Q: A tyrosine sits on one helix of the target, an AcrR family DNA-binding transcriptional regulator, and both helices of a 66-residue minibinder lie against it.

The target sequence is: MTEPMTEAATEAATEAATRRYSGRDAGERSAARRERLLEAALDLFGTEGYQATPIDRLCSAAKVSTRHFYHEFTNKEAVLIALHSQITEDALTATATALAEAPPTPIEARLVAALSAYLRTIISDPRRVRVSFVEVVGASPKVEQARLEYREAIIATVTHEGEAAVARGEIPPRDFRFAGLALIGALNSVVYDWSLHQRTSAEELEAALLTLANTLLTS

The starting binder is: MSEKFSIIREAIELVEAILDDFRELALGEGDGATRERLERLYRAFDADFKYLREFLEREERRERER

Predicted structure:
């Protein structure tokens, strides 16, 4: 009397498990396509340039169909924003790790740890340099908005570290937001010029930027 | 002029050169899309230049008032 309902319940459970498994596989394939597209974008935008790279070229390099591209990204601009976000998040994560491992004082040692981690994450790869300091600049209003949001994250870190150092009596008070904006401006301009002309080594670039940061934040 | 800010003055001179390059390219550019990109580039670096220049002006004023 109960057997037909038991069979139906078993079949329903099997179908639910199959749907759940298929959903996870689809998500894993989507994540894999997204990663291949971002890697292709790093290579092409970082060597040939954003404007010069059509979506078809990106899809071919990533081994992703044009149809599947549009499942992952609305357009090429969305890819550039995602790629810039990936590079910047890696640099910010490296900075946070370096600050967590650094001595809690003095501010100068913390500045060296933070800025070196941030810079080395990017300048070790010429493709990352080109994307982050050249290709995103002036690319579009939406790309500029994304750049400005990451600028605020950097300023928040600079302000937190600077105010903590003031509270410890290490440096005098100052407008750390304004000093951070000046630092970001110097960083953007000096790295942009360096990437075009390569007049100095990466180590000389880092040393110059550390001197700039120390002057702006702790003088 | 204080020597402690020489690295900042060097950065400002670099940005001025970058801005001059973009201005010259825009003057010679007839293509609307390319001209619009150059104008956005100019505005981005001009904002950075203004932060650096204002910082230097504030610090130089502070030193004169000592």
């Amino acid at each position: 009397m109960t057997e037909p309902m038991t069979e139906a319940a078993t079949e329903a459970a099997t179908e639910a498990a199959t749907r759940r498994y298929s959903g996870r596989d689809a998500g894993e394939r989507s994540a894999a396509r997204r990663e291949r597209l971002l890697e292709a974008a790093l290579d092409l935008f970082g060597t040939e340039g954003y404007q010069a790279t059509p979506i078809d070229r990106l899809c071919s390099a990533a081994k992703v169909s044009t149809r599947h591209f549009y499942h992952e990204f609305t357009n090429k601009e969305a890819v550039l924003i995602a790629l810039h976000s990936q590079i910047t998040e890696d640099a910010l994560t490296a900075t946070a790790t370096a600050l967590a491992e650094a001595p809690p004082t003095p501010i100068e040692a913390r500045l060296v740890a933070a800025l070196s981690a941030y810079l080395r994450t990017i300048i070790s790869d010429p493709r990352r340099v080109r994307v982050s300091f050249v290709e995103v600049v002036g690319a579009s209003p939406k790309v500029e908005q994304a750049r400005l949001e990451y600028r605020e994250a950097i300023i928040a870190t600079v302000t937190h570290e600077g105010e903590a150092a003031v509270a410890r009596g290490e440096i005098p008070p100052r407008d750390f937001r304004f000093a951070g904006l000046a630092l970001i401006g110097a960083l953007n301009s000096v790295v942009y010029d360096w990437s075009l002309h390569q007049r100095t080594s990466a180590e000389e670039l880092e040393a110059a930027l550390l001197t700039l940061a120390n002057t702006l934040l702790t003088s | 002029m204080s020597e402690k800010f020489s690295i900042i003055r060097e950065a400002i001179e670099l940005v001025e050169a970058i801005l001059d390059d973009f201005r010259e390219l825009a003057l010679g550019e007839g293509d609307g899309a390319t001209r619009e990109r150059l104008e956005r580039l100019y505005r981005a670096f001009d904002a950075d230049f203004k932060y650096l220049r204002e910082f230097l002006e504030r610090e130089e004023r502070r030193e004169r008032e000592r």

How do the two fit together?

A: Every structure and effect here is predicted, and none comes from measurement. That tyrosine is target Y192. The binder's first helix runs from target L212 and T215 toward it. The second passes the target loop at V137 to S140, crosses target G185 and reaches target F178. Each variant is compared with the parent sequence, the best design so far.

Q: Is there any binding benefit from L41R?

A: None. It's predicted to be a severe liability. Binder L41, on the second helix, rests against target V137, whereas the arginine variant has no reliable placement. A charge is probably hard to accommodate beside that nonpolar side chain.

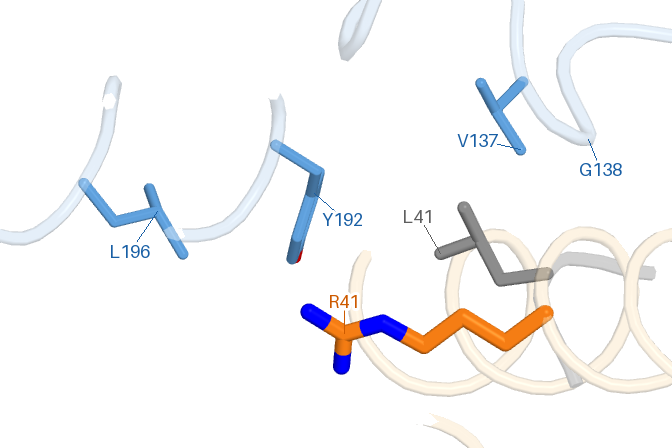
L41R laid onto the earlier pose, with the old side chain gray, the new one orange, and target V137, G138, Y192 and L196 blue. Here and below, any dashes link polar atoms that lie close in one sampled model; the text goes by what most predictions agree on, which may be fewer bonds.

Q: Is the L41M variant a stronger binder?

A: Yes, it's predicted to be stronger, and it becomes the parent sequence. Methionine keeps the contact with target V137, though binder R37 loses a hydrogen bond to the backbone of target G138. The contacts don't explain the gain, but a flexible nonpolar chain may fit more comfortably.

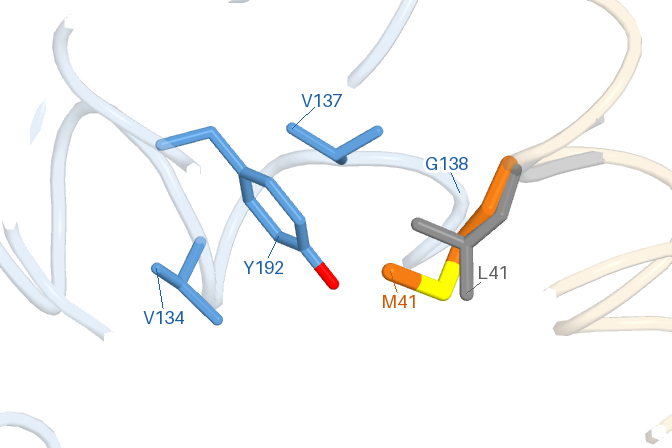
L41M with target V134, V137, G138 and Y192.

Q: Does R37H+F45H+Y51H bind less or more avidly than the parent sequence?

A: Less avidly, by prediction. Binder H37 trades arginine's hydrogen bonds to the target backbone at V134, E135 and V137 for one at G138. Binder H45 leaves target V137, stays on Y192 and hydrogen-bonds to S189. Binder H51 still meets target L181, while binder D48 loses its bond to target N188. No single edit can be blamed.

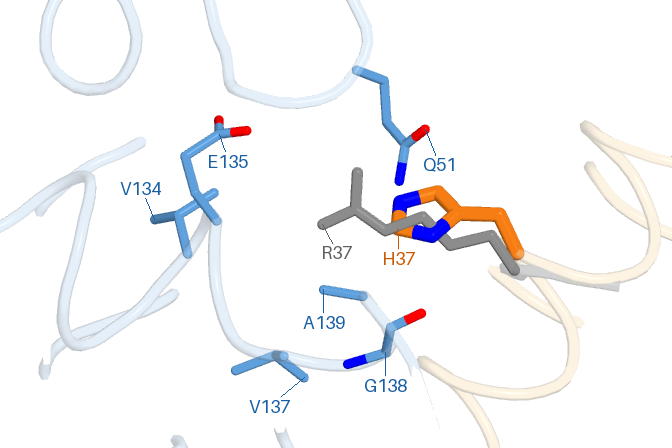
R37H with target V134, E135, V137 and G138.

Q: Any binding benefit from I7D+F45W+Y51F?

A: None, and the predicted loss is large. On the first helix, binder D7 keeps target L212 but loses T211. Binder W45 adds target N188, and binder F51 reaches beyond target L181 to F178 and A182. A carboxylate against leucine may be costly, though these edits aren't separated.

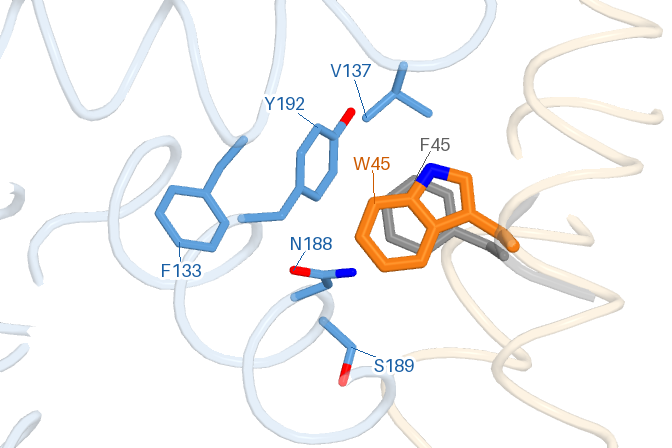
F45W with target V137, N188, S189 and Y192.

Q: Is the D48S variant a stronger binder?

A: No, it's predicted to be far weaker. Binder D48, midway along the second helix, lies against target G185 and hydrogen-bonds to target N188. With serine, no dependable binding arrangement emerges, so the shorter side chain apparently can't replace aspartate in these surroundings.

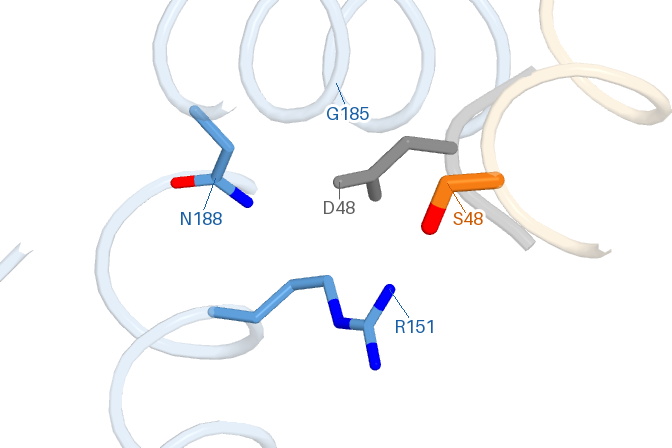
D48S laid onto the earlier pose, with target R151, G185 and N188.

Q: Can you tell me whether I8F binds less or more avidly?

A: Much less avidly, as modelled. Binder I8, on the first helix, nestles against target T215 and L216. Phenylalanine keeps both and adds target L212, so lost contacts aren't the explanation. The ring may be the wrong shape for this patch.

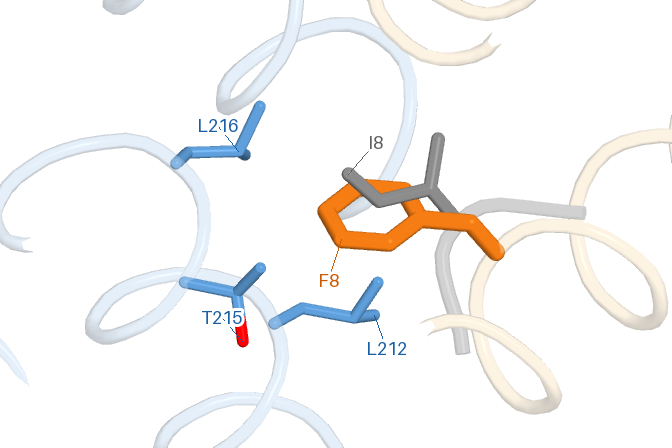
I8F with target L212, T215 and L216.

Q: Does R40K bring any binding benefit?

A: None. It's a major predicted liability. Binder R40, on the second helix, hydrogen-bonds to the backbone of target G138 and A139. Lysine still touches G138 but makes neither bond, and binder R37 loses its bond to target V134. The charge is unchanged, so arginine's fan of hydrogen-bond donors probably matters.

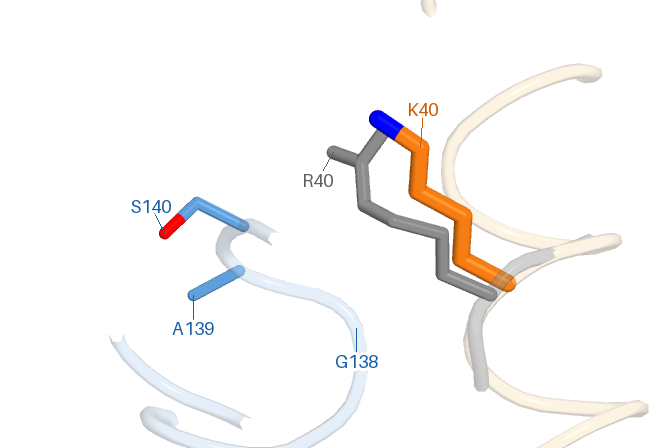
R40K with target G138, A139 and S140.

Q: Is R58H a stronger binder?

A: No, it's expected to bind about as well, and the parent sequence stays. Late in the second helix, histidine keeps arginine's contact with target F178 but gives up the salt bridge to target D175. That bridge may be dispensable, or a new one between binder D48 and target R151 may compensate.

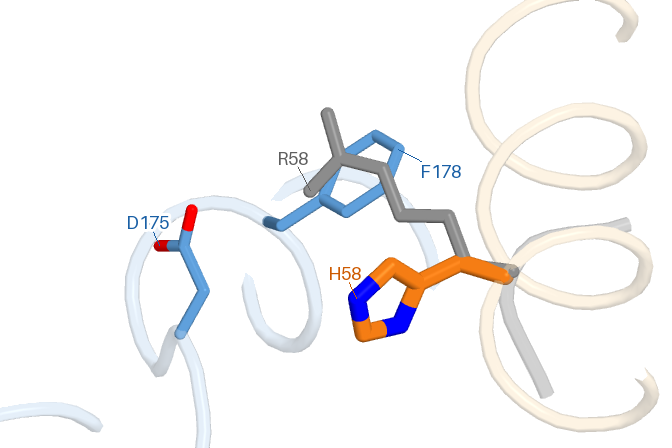
R58H with target D175 and F178.

Q: Would M41H+E54M+E59Y bind less or more avidly?

A: Far less avidly, the prediction says. In the parent sequence, binder M41 meets target V137, binder E54 meets target F178, and binder E59 grazes target R174. The variant can't be placed with confidence. A polar residue at 41 is a plausible cause, given L41R, but either other edit could contribute.

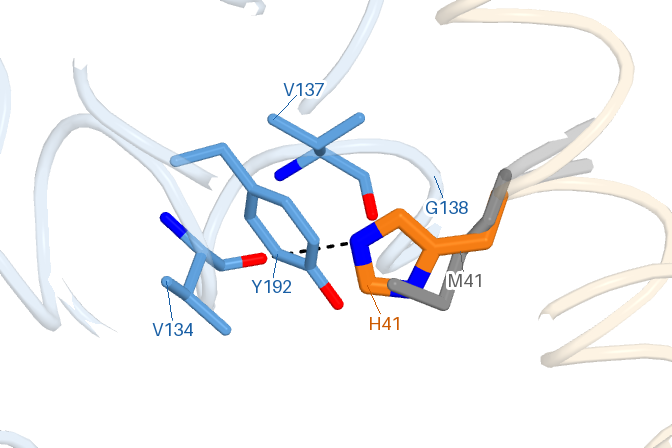
M41H with target V134, V137, G138 and Y192.

Q: Any binding benefit from F22L+F45H+D48S?

A: Yes, a predicted benefit, and all three edits join the parent sequence. On the first helix, binder L22 only brushes target Y192, where phenylalanine packed, and binder M41 now reaches that ring. Binder H45 leaves target V137, keeps Y192 and hydrogen-bonds to S189. Binder S48 replaces the bond to target N188 with bonds to S189 and the G185 backbone.

Since D48S alone fares so badly, its effect evidently depends on the accompanying edits. Binder H45 and S48 may cooperate around target S189, though F22L's share is unknown.

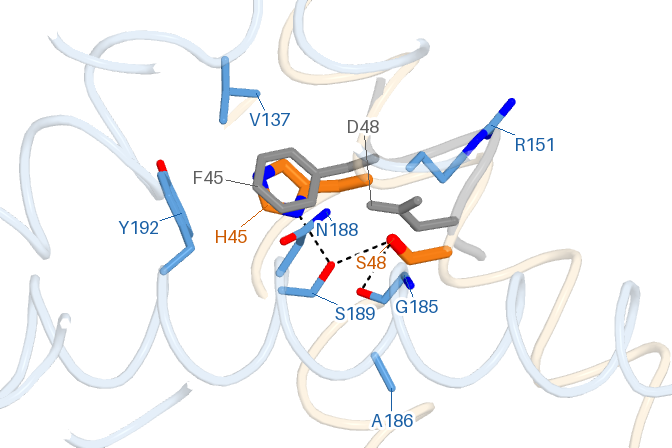
F45H+D48S with target G185, N188, S189 and Y192.

Q: Is the F5L+Y51H+E54A variant a stronger binder?

A: No, its computed binding is much weaker. In the binder's opening loop, L5 loses phenylalanine's hold on target T215, which binder K4 now touches. Binder H51 keeps target L181 and A182 and adds F178, while binder A54 stays against F178. This variant alone can't show which edit hurts.

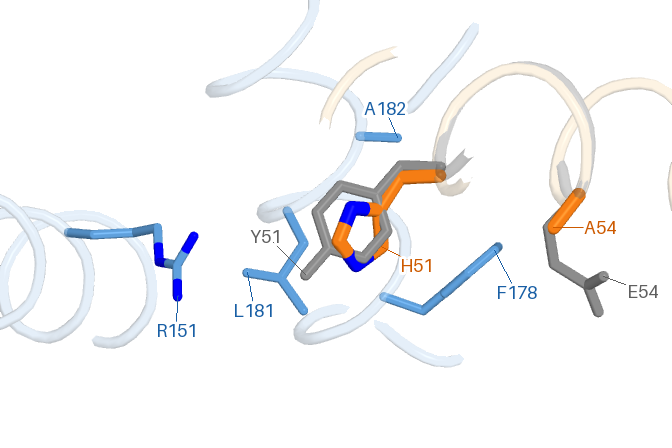
Y51H+E54A with target R151, F178, L181 and A182.

Q: Does Y51H alone bind less or more avidly than the parent sequence?

A: Far less avidly in the prediction, so this edit suffices for a large loss. Histidine again touches target F178, L181 and A182, and binder R58 loses its salt bridge to target D175. R58H sheds that bridge harmlessly, so the contacts leave the cause unclear. A smaller, more polar ring may cover this nonpolar patch poorly.

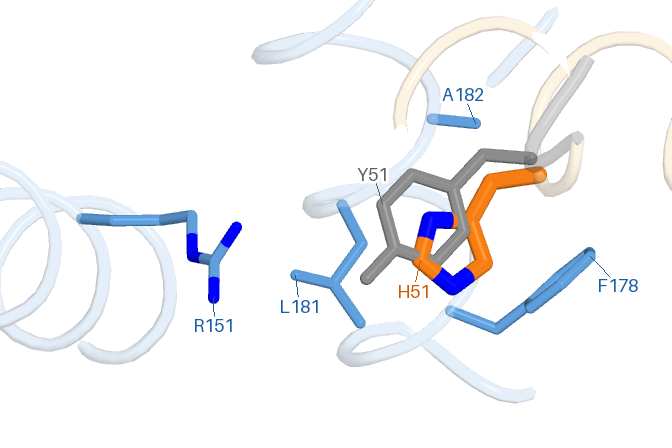
Y51H with target R151, F178, L181 and A182.

Q: Any binding benefit from E54A alone?

A: No predicted benefit, no harm, and it isn't carried forward. Alanine leans on target F178 as glutamate does, and binder L52 picks up target A182. The carboxylate seems to contribute little.

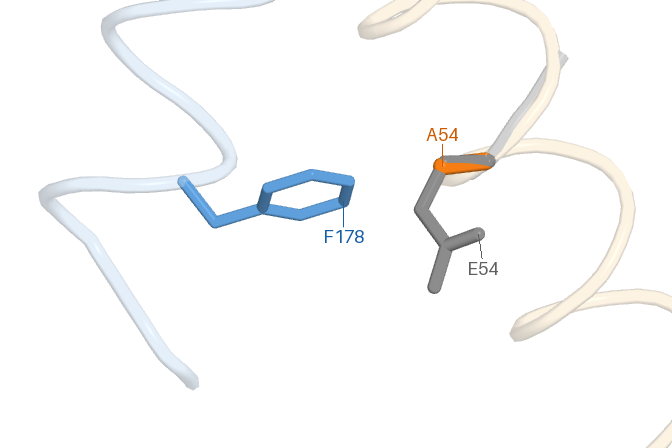
E54A with target F178.

Q: Is R37H by itself a stronger binder?

A: No, it's modelled to bind about as well, so arginine stays. Binder R37 hydrogen-bonds to the target backbone at V134, E135 and V137. Histidine keeps the latter two bonds and adds others to target Q51 and the A139 backbone, apparently an even exchange.

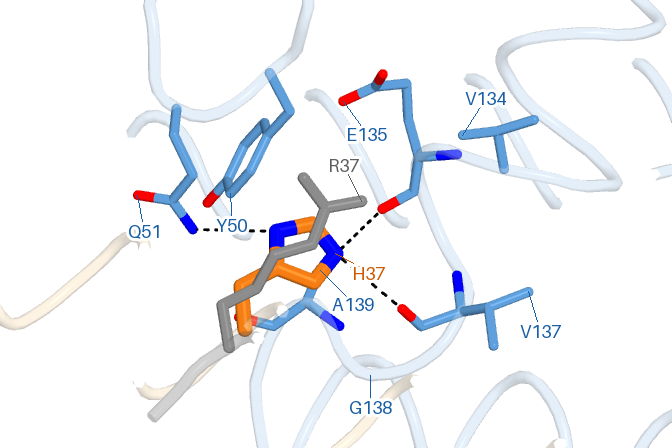
R37H with target Q51, V134, E135, V137 and A139.

Q: Does L52V bind less or more avidly?

A: It's expected to bind far less avidly. Binder L52, on the second helix, sits against target A186, and the valine variant finds no trustworthy pose. Valine may be too short to reach that small residue, and its branching near the backbone also suits a helix less well.

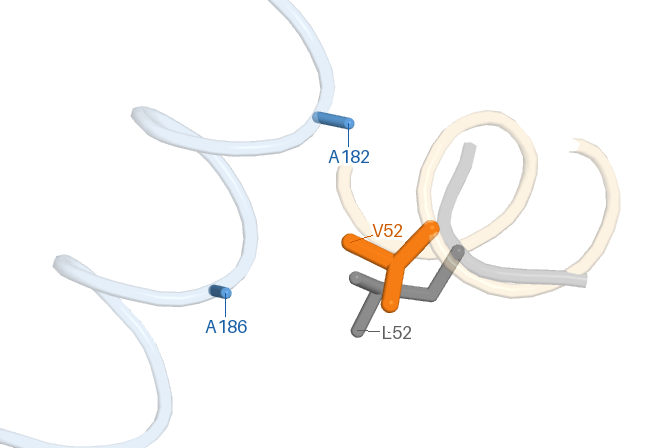
L52V with target A182 and A186.

Q: Is there any binding benefit from A11V?

A: Neither benefit nor harm is predicted, and the parent sequence stands. Binder A11, on the first helix, scarcely reaches target L212, while valine packs against target A186, V190 and L212. There seems to be room, but filling it brings no clear gain.

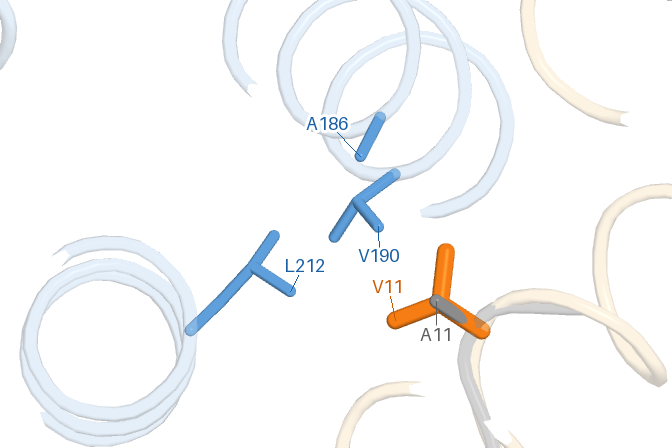
A11V with target A186, V190 and L212.

Q: Is the E65A variant a stronger binder?

A: No, predicted binding is about the same, and the edit isn't kept. Binder position 65, at the end of the second helix, makes no lasting contact with the target as either residue.

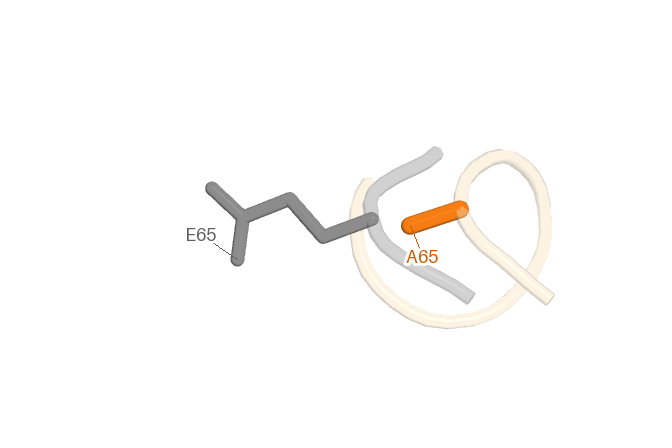
E65A, with no target residue close enough to draw.

Q: Does L14F+I18L+R58V bind less or more avidly than the parent sequence?

A: Far less avidly, as computed, and the binder shifts. On its first helix, F14 spreads from target D193 to Y192, L196 and H197, while binder L18 loses target S189 and only skims Y192. Binder V58 leaves target D175 and F178. Binder I7 also slips off target T211 and L212, and binder I8 off target T215. The reshaped first helix may drive the shift, but no edit is isolated.

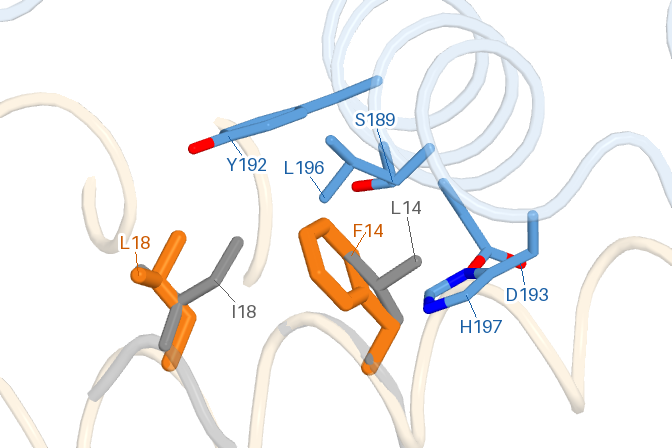
L14F+I18L, with the old binder laid onto the new pose, beside target S189, Y192, D193, L196 and H197.

Q: Which design is best overall?

A: The one carrying F22L+L41M+F45H+D48S, which is predicted to bind far better than the start, with a confidently modelled interface.

Its sequence is: MSEKFSIIREAIELVEAILDDLRELALGEGDGATRERLERMYRAHDASFKYLREFLEREERRERER

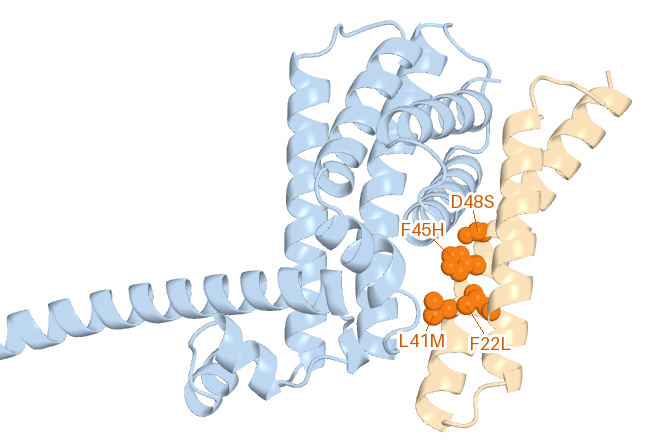
The final complex, with the target pale blue, the binder pale orange and the side chains that differ from the start as orange spheres.

Q: What does this target want from a binder?

A: At the target loop, the predictions favor hydrogen bonds to the backbone, from arginine at binder position 40 and arginine or histidine at 37. Beside target V137 and Y192, they favor methionine at binder 41. Around target G185 and S189, they favor binder H45 and S48, introduced together with L22.

The nonpolar patches appear to want a close fit: binder I8 on target T215 and L216, binder Y51 on target L181 and A182, and binder L52 on target A186. Binder F5, I7, L14, I18 and F55 also supply packing, though none is varied alone. Binder positions 11, 54, 58 and 65 tolerate the single edits tried.

The predictions argue against giving the binder arginine at 41, lysine at 40, phenylalanine at 8, histidine at 51, valine at 52, or serine at 48 without its companion edits. They favor matching each patch's shape and hydrogen bonding over simply adding contacts.